Interviewer: The target is a MoaD/ThiS family protein from Nitrososphaerota, possibly a single domain of it, and the binder is an 84-residue minibinder.

Target: MRVELIGHLKSVVDKDALEVRVEGRVALIEVLRMLPEGLRDVLLKDGKLRPGFLLLLNGSDVRALSKGMETPVSDEDTLTVIPIIHGG

Starting design: PKNLSKKEVEEMGNEMVSLYRDFAENGGKPDDPEKLQAFANRAKQATPRALAKVLSVFMDKAAEQFPLDEELLYEFLVLVLSAQ

Predicted complex (target, then binder):
């Protein structure tokens, strides 16, 4: 599974993308928990996505998906991570 | 889905900056909703990788040109990326 990094996230790992090997299908949140520690610390708190990020799964906003972060993903999917601040 | 050339990525990134500028100057509302919808439709046709490159160009250029308002950025991105 390809994870595309936008903005300052690229500096965390000195890359614009990562490959995360996914066997079969797993929940999207599990892919985030498999990321390198530097990215996990920025993106997650207590295993949950921090506010201030917009996620696209194959170009679609994850919040618009019925299962959200529990959406099953596989090795051919693409995740794009966009840093934003969660507004009120 | 369409791959985008380097030139097309740069062009779309610049257009996105222009759309954001107009959105921010118009009080957080599209200045030209038809132009924004046309961009959103074009972005929807791009491969996820090509779209990520456009977004990277946009974020880098916008950060250089504006003190980015985080709420406006979020609202703008939702409009551009979630348009149907």
């Amino acid at each position: 599974m390809r994870v595309e990094l936008i903005g300052h996230l690229k500096s965390v790992v000195d890359k614009d993308a990562l490959e995360v090997r996914v066997e079969g299908r797993v929940a999207l949140i599990e892919v985030l928990r498999m990321l390198p520690e530097g990215l996990r610390d920025v993106l997650l708190k207590d295993g949950k996505l921090r506010p201030g990020f917009l996620l696209l799964l194959n170009g679609s906003d994850v919040r618009a998906l019925s299962k959200g972060m529990e959406t099953p993903v596989s090795d051919e999917d693409t995740l794009t991570v966009i840093p934003i601040i969660h507004g009120g | 889905p369409k791959n985008l050339s380097k030139k097309e990525v740069e062009e779309m990134g610049n257009e996105m900056v222009s759309l954001y500028r107009d959105f921010a100057e118009n009080g957080g509302k599209p200045d030209d909703p038809e132009k924004l919808q046309a961009f959103a439709n074009r972005a929807k046709q791009a491969t996820p990788r090509a779209l990520a490159k456009v977004l990277s160009v946009f974020m880098d250029k916008a950060a250089e040109q504006f003190p980015l308002d985080e709420e406006l950025l979020y609202e703008f991105l939702v409009l551009v990326l979630s348009a149907q």

How does the binder sit?

Designer: All structures and outcomes here come from computation, not experiment. The binder's third helix crosses the target's strands, with Leu55 and Met59 against target Ile6, and Ser56 and Asp60 reaching target Lys10. Its fourth helix meets target Leu54, Leu56, Ile84 and Ile85. Each variant is compared with the template, the best design so far.

Interviewer: Binder Leu55 rests on target Ile6 and Ile82, and Ser56 hydrogen-bonds to target Lys10. Is Leu55 to Thr with Ser56 to Ile predicted to strengthen or weaken binding?

Designer: To weaken it greatly, leaving no reliable pose. Shrinking a hydrophobic contact and removing a hydrogen bond could each contribute.

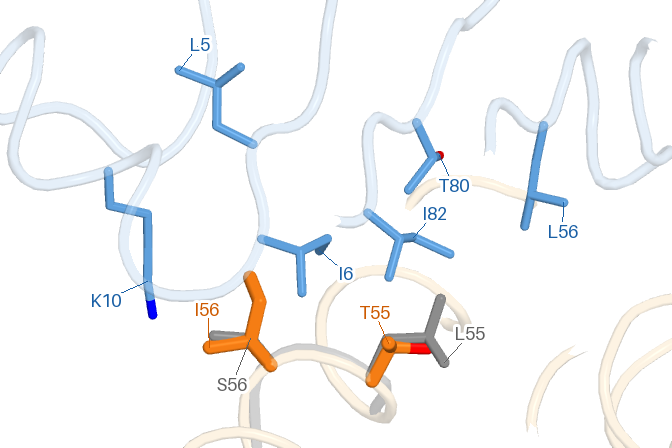
Leu55 to Thr and Ser56 to Ile on the template's pose, with old side chains gray, new ones orange, and target residues including Ile6, Lys10 and Ile82 blue. Here and below, any dashes link polar atoms that lie close in one sampled model; the text follows the consensus of the predictions, so the two can differ.

Interviewer: What is the effect of Ala24 to Lys, away from the interface, with Ser56 to Gly, at that Lys10 contact?

Designer: Negative, by prediction. Lys24 makes no lasting contact, Gly56 only grazes target Ile6, and the binder's Asp60 loses its salt bridge to Lys10. Losing the serine hydroxyl may loosen this region, though neither mutation is isolated.

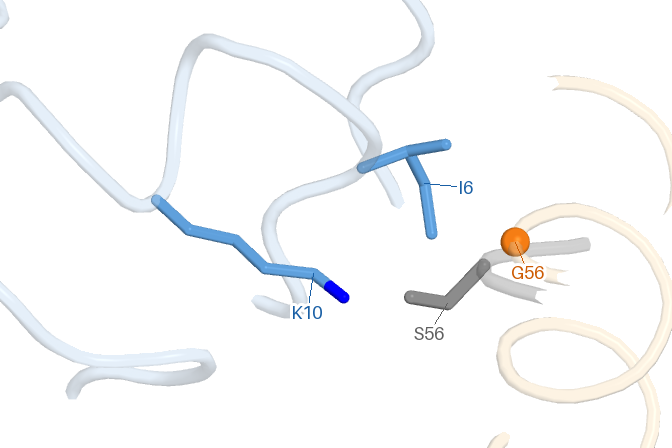
Ser56 to Gly beside target Ile6 and Lys10.

Interviewer: Binder Leu77 lies against target Leu54. What is the net effect of Leu77 to Met?

Designer: A predicted loss. Methionine meets target Ile82 instead, and the Asp60 bridge to target Lys10 disappears. Leucine's branched shape probably fits better here.

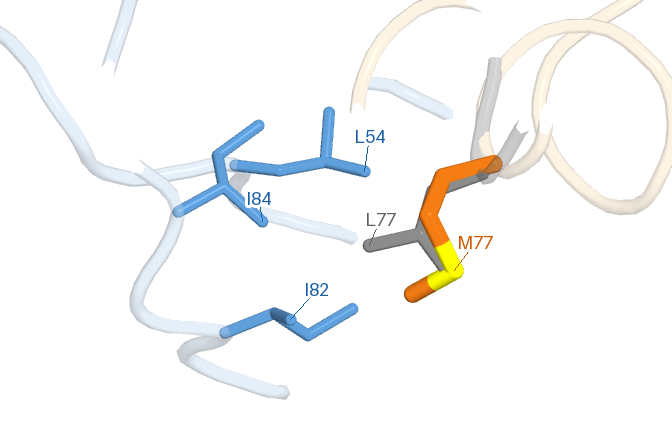
Leu77 to Met near target Leu54, Ile82 and Ile84.

Interviewer: Binder Asp60 pairs with target Lys10, while Tyr74 touches target Arg63 and Ile84. Does Asp60 to Tyr with Tyr74 to Asp make a stronger partner?

Designer: No, a far weaker one in the model, with no dependable placement. A charge pair and an aromatic contact are removed together, so either could be responsible.

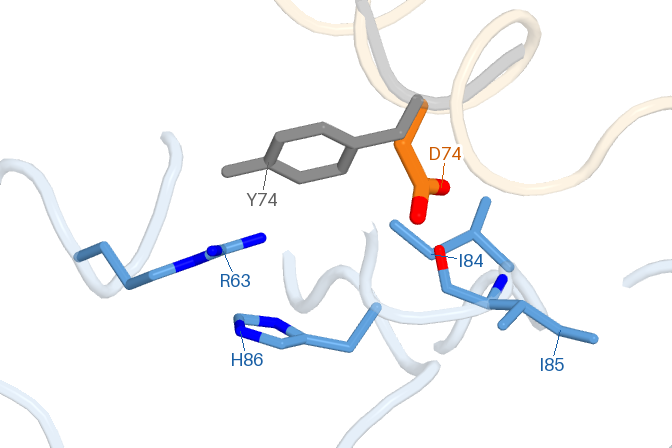
Tyr74 to Asp on the template's pose, near target Arg63 and Ile84.

Interviewer: Could Glu70 to Leu with Leu77 to Tyr boost binding? The old residues touch target Ile85 and Leu54, respectively.

Designer: No, predicted binding falls sharply, and the pose becomes uncertain. Tyrosine may be too bulky at 77, but the lost acid at 70 could also matter.

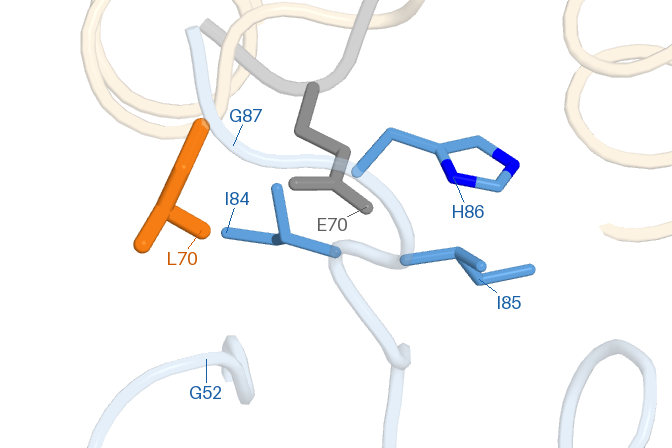
Glu70 to Leu near target Ile84, Ile85 and His86.

Interviewer: Which direction does binding move with Ser56 to Asn, replacing the hydroxyl that bonds to target Lys10?

Designer: Upward, in the prediction. Asn56 keeps a hydrogen bond to Lys10, nestles against target Ile6 and Lys10, and bonds to the backbone of target Leu5 and Gly7. Its amide both donates and accepts hydrogen bonds, which plausibly outweighs binder Pro48 losing touch with target Asn58. This becomes the template.

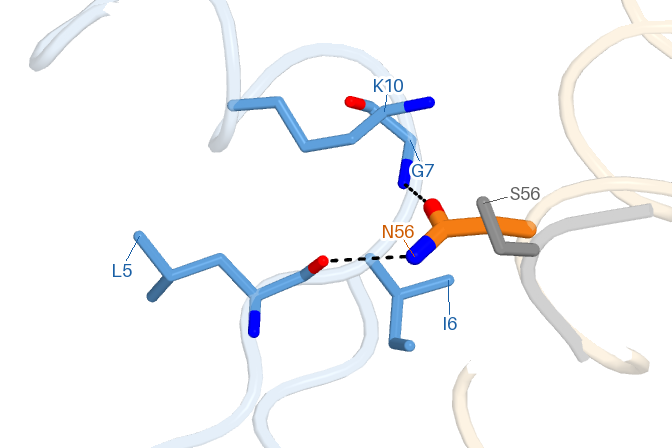
Ser56 to Asn among target Leu5, Ile6, Gly7 and Lys10.

Interviewer: Binder Glu70 now touches target Ile84 and Ile85, and Val78 brushes target Asp61. Should Glu70 to Leu with Val78 to Ile strengthen or weaken binding?

Designer: It is predicted to weaken it. Leu70 keeps those neighbors and adds target His86, while Ile78 reaches target Leu54. The added contacts don't explain the loss, although position 70 may prefer a polar group.

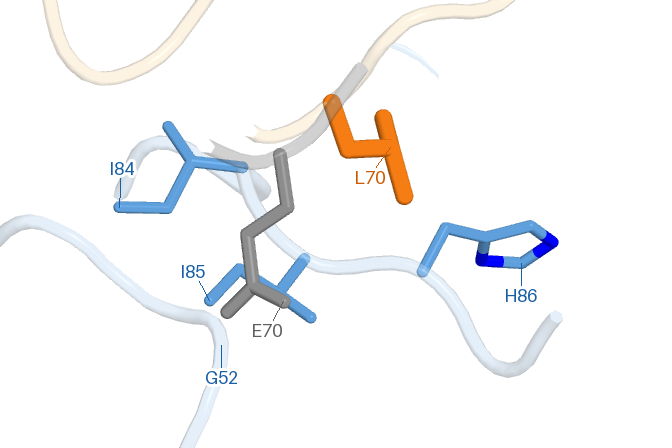
Glu70 to Leu alongside target Ile84, Ile85 and His86.

Interviewer: Binder Leu81 only skims target Leu56, Gly59 and Ile82. What effect does Leu81 to Tyr have on affinity?

Designer: A strongly negative one, as computed. The ring settles against Leu56, but binder Asn56 loses its bond to the backbone of target Leu5. The extra bulk may nudge the third helix out of position.

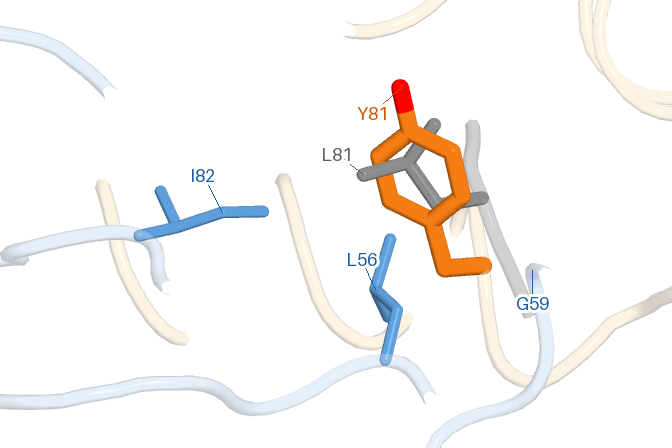
Leu81 to Tyr near target Leu56, Gly59 and Ile82.

Interviewer: What is the net effect of Gln65 to Arg with Glu70 to Asp? Gln65 has no stable contact, and Glu70 lies along target Ile84 and Ile85.

Designer: A predicted gain, and both mutations carry forward. Asp70 stays against Ile85 and hydrogen-bonds to the backbone of target His86, while Arg65 remains off the interface. Binder Pro48 regains target Asn58, though Leu77 leaves target Leu54. The shorter acid probably suits that backbone, but its contribution isn't isolated.

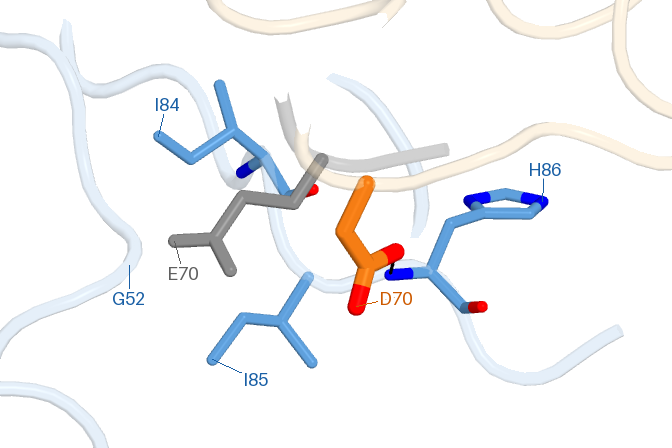
Glu70 to Asp beside target Ile84, Ile85 and His86.

Interviewer: Binder Asn56 bonds to target Leu5, Gly7 and Lys10. Does Asn56 to Gln give the target a stronger partner?

Designer: No, a much weaker one is expected. Glutamine still touches target Ile6 and Lys10 and bonds to Gly7, but the Leu5 and Lys10 hydrogen bonds vanish, as does one from binder Ser82 to target Asp61. Renewed contacts with target Ile84 and Leu54 don't compensate. An extra methylene apparently misplaces the amide.

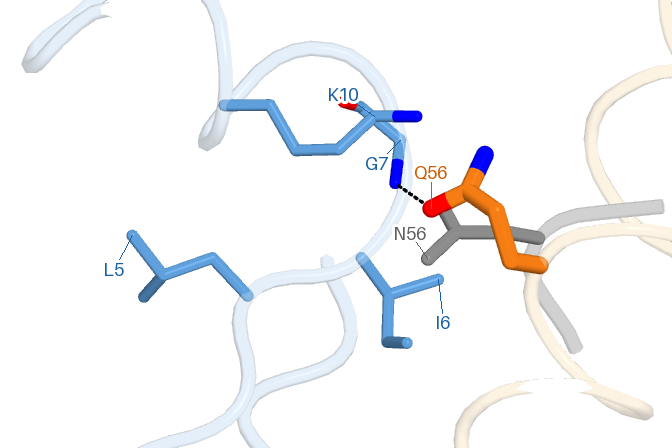
Asn56 to Gln among target Leu5, Ile6, Gly7 and Lys10.

Interviewer: Binder Pro48 sits against target Asn58 and Thr78, and Ala63 grazes target His86. Could Pro48 to Gln with Ala63 to Glu boost binding?

Designer: Yes, the model favors it, so this is the new template. Gln48 keeps proline's neighbors and bonds to the backbone of target Gly59, which proline's side chain cannot do. Glu63 has no lasting contact. Binder Arg49 gains salt bridges with target Glu4 and Asp16, and Leu77 returns to target Leu54, though Ser82 releases target Asp61. Gln48 is the likelier contributor, but the mutations come together.

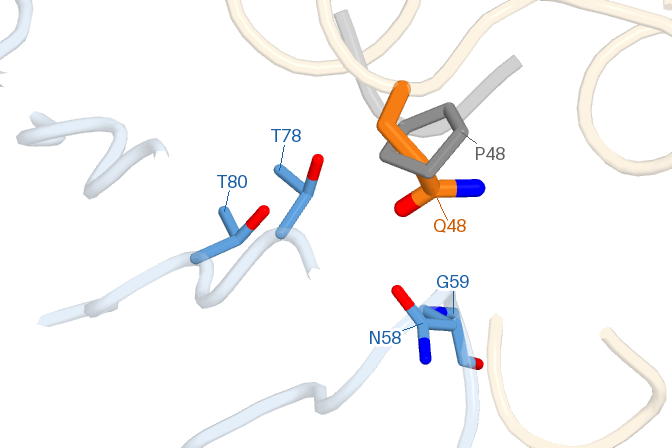
Pro48 to Gln near target Asn58, Gly59 and Thr78.

Interviewer: Which way does binding move with Leu55 to Met and Asp70 to Tyr? Leu55 contacts target Ile6 and Ile82; Asp70 touches target Ile85 and bonds to the backbone and side chain of His86.

Designer: Steeply downward, by prediction. Met55 keeps the same neighbors. Tyr70 lies along target Ile84, Ile85 and His86 without the hydrogen bonds. That suggests surface contact cannot replace them, though methionine may share the blame.

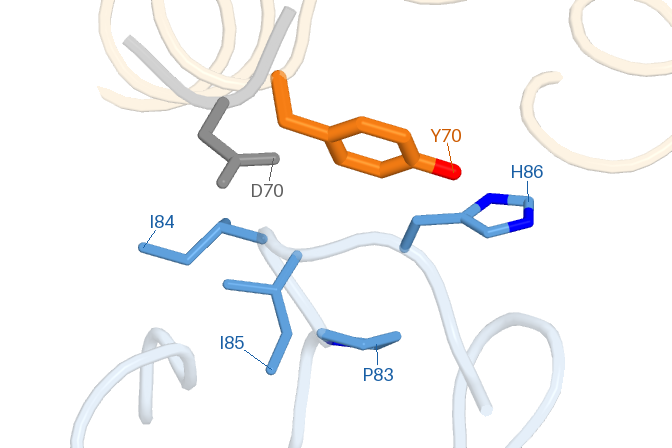
Asp70 to Tyr beside target Ile84, Ile85 and His86.

Interviewer: Binder Glu75 and Leu79 have no regular contact with the target. Would Glu75 to Arg with Leu79 to Ala strengthen or weaken binding?

Designer: Neither; predicted binding stays about the same. The new residues also stay clear of the target, which probably explains the tolerance. The template is unchanged.

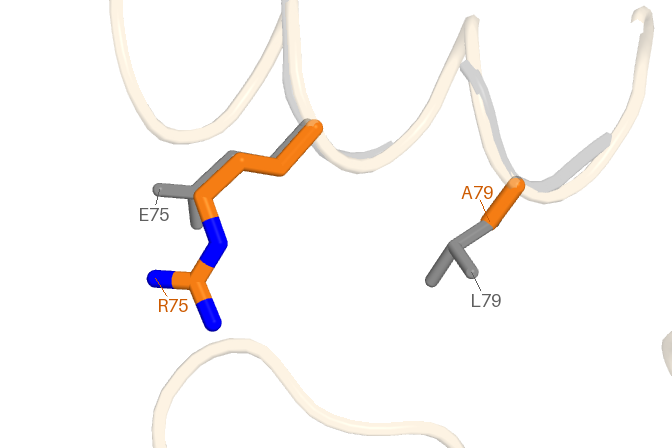
Glu75 to Arg and Leu79 to Ala, with no target residue close enough to draw.

Interviewer: Binder Ala46 sits in a loop, also off the interface. Is the effect of Ala46 to Val positive, negative or null?

Designer: Strongly negative in the model. Val46 makes no steady contact either, but nearby Gln48 loses target Asn58, Gly59 and Thr78, even as binder Leu81 gains target Leu56. The branched side chain may disturb the loop that positions Gln48.

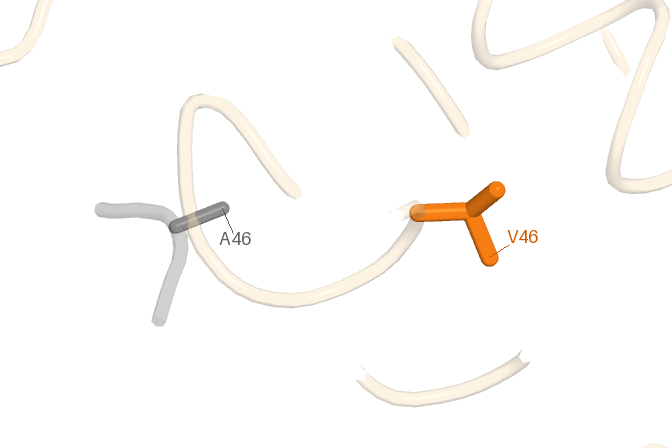
Ala46 to Val, with the old binder laid onto the new pose and no target residue near enough to draw.

Interviewer: Binder Asp31 is in a loop without target contacts, and Tyr74 leans on target Ile84. What is the net effect of Asp31 to Ala with Tyr74 to Glu?

Designer: Essentially none is predicted, so the template stands. Ala31 stays off the target. Glu74 still touches Ile84 and forms a salt bridge with target Arg63, yet the pair brings no advantage.

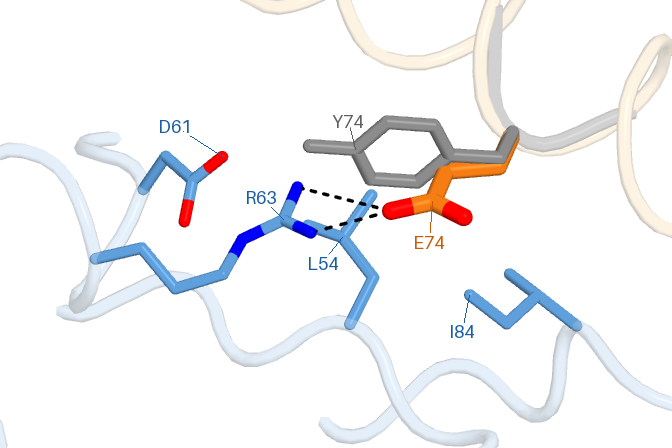
Tyr74 to Glu near target Arg63 and Ile84.

Interviewer: Binder Gln48 holds target Asn58, Gly59 and Thr78, and Met59 touches target Ile6. Does Gln48 to Tyr with Met59 to Phe make a stronger partner?

Designer: No, a far weaker one, as modelled. The pose shifts and neither ring finds a stable contact. Binder Arg49 loses target Glu4 and Asp16, and Asn56 loses its bond to target Lys10. One or both rings may be too large for this arrangement.

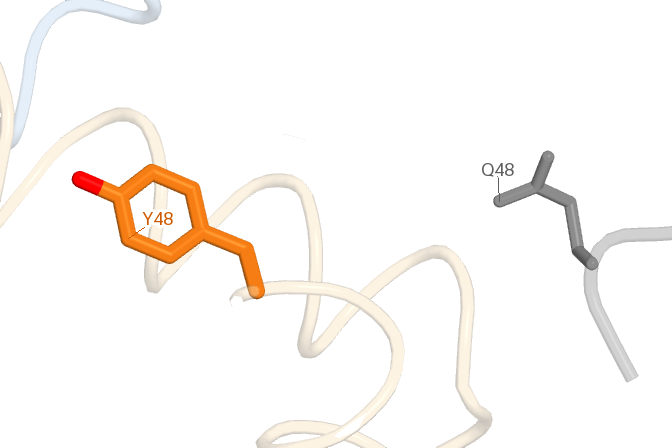
Gln48 to Tyr, with the old binder laid onto the new pose and no target residue near enough to draw.

Interviewer: Could Tyr74 to Glu alone boost binding, replacing the ring against target Ile84?

Designer: No, predicted binding drops sharply. Glu74 again touches Ile84 and pairs with target Arg63, and binder Leu81 gains target Leu56, but Gln48 loses target Asn58, Gly59 and Thr78. Asp31 to Ala seems to offset this mutation in the earlier variant, though its contacts don't explain how.

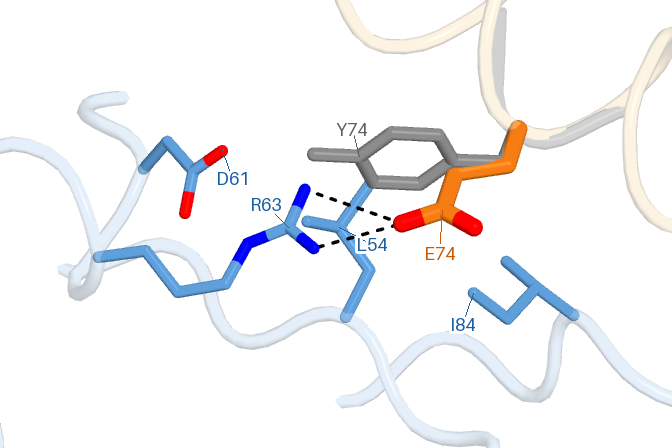
Tyr74 to Glu near target Leu54, Asp61, Arg63 and Ile84.

Interviewer: Which design comes out best?

Designer: The template carrying Pro48 to Gln, Ser56 to Asn, Ala63 to Glu, Gln65 to Arg and Glu70 to Asp. It is predicted to bind far better than the start, with a confidently modelled interface.

Final design: PKNLSKKEVEEMGNEMVSLYRDFAENGGKPDDPEKLQAFANRAKQATQRALAKVLNVFMDKAEERFPLDDELLYEFLVLVLSAQ

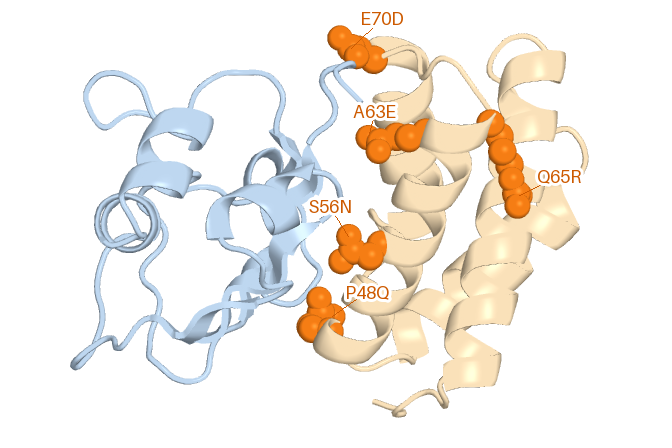
The final complex, with the target pale blue, the binder pale orange and side chains that differ from the start as orange spheres.

Interviewer: What does this target want from a binder?

Designer: The predictions favor polar side chains that reach its backbone. Binder Asn56, serving target Leu5, Gly7 and Lys10, has the clearest support. Gln48 at target Gly59 and Asp70 at target His86 each arrive with a second mutation, so their credit is less certain. The favored design also pairs Arg49 with target Glu4 and Asp16, and Asp60 with target Lys10.

Between these lie hydrophobic contacts: binder Leu55 and Met59 on target Ile6, Leu73 and Tyr74 on target Ile84, and Leu77 on target Leu54. The predictions argue against lengthening Asn56, putting methionine at 77 or tyrosine at 81, branching the loop residue at 46, or trading Tyr74 alone for a salt bridge. Variants with a large, mostly nonpolar residue at 70 also fare worse, even when it touches more of the target.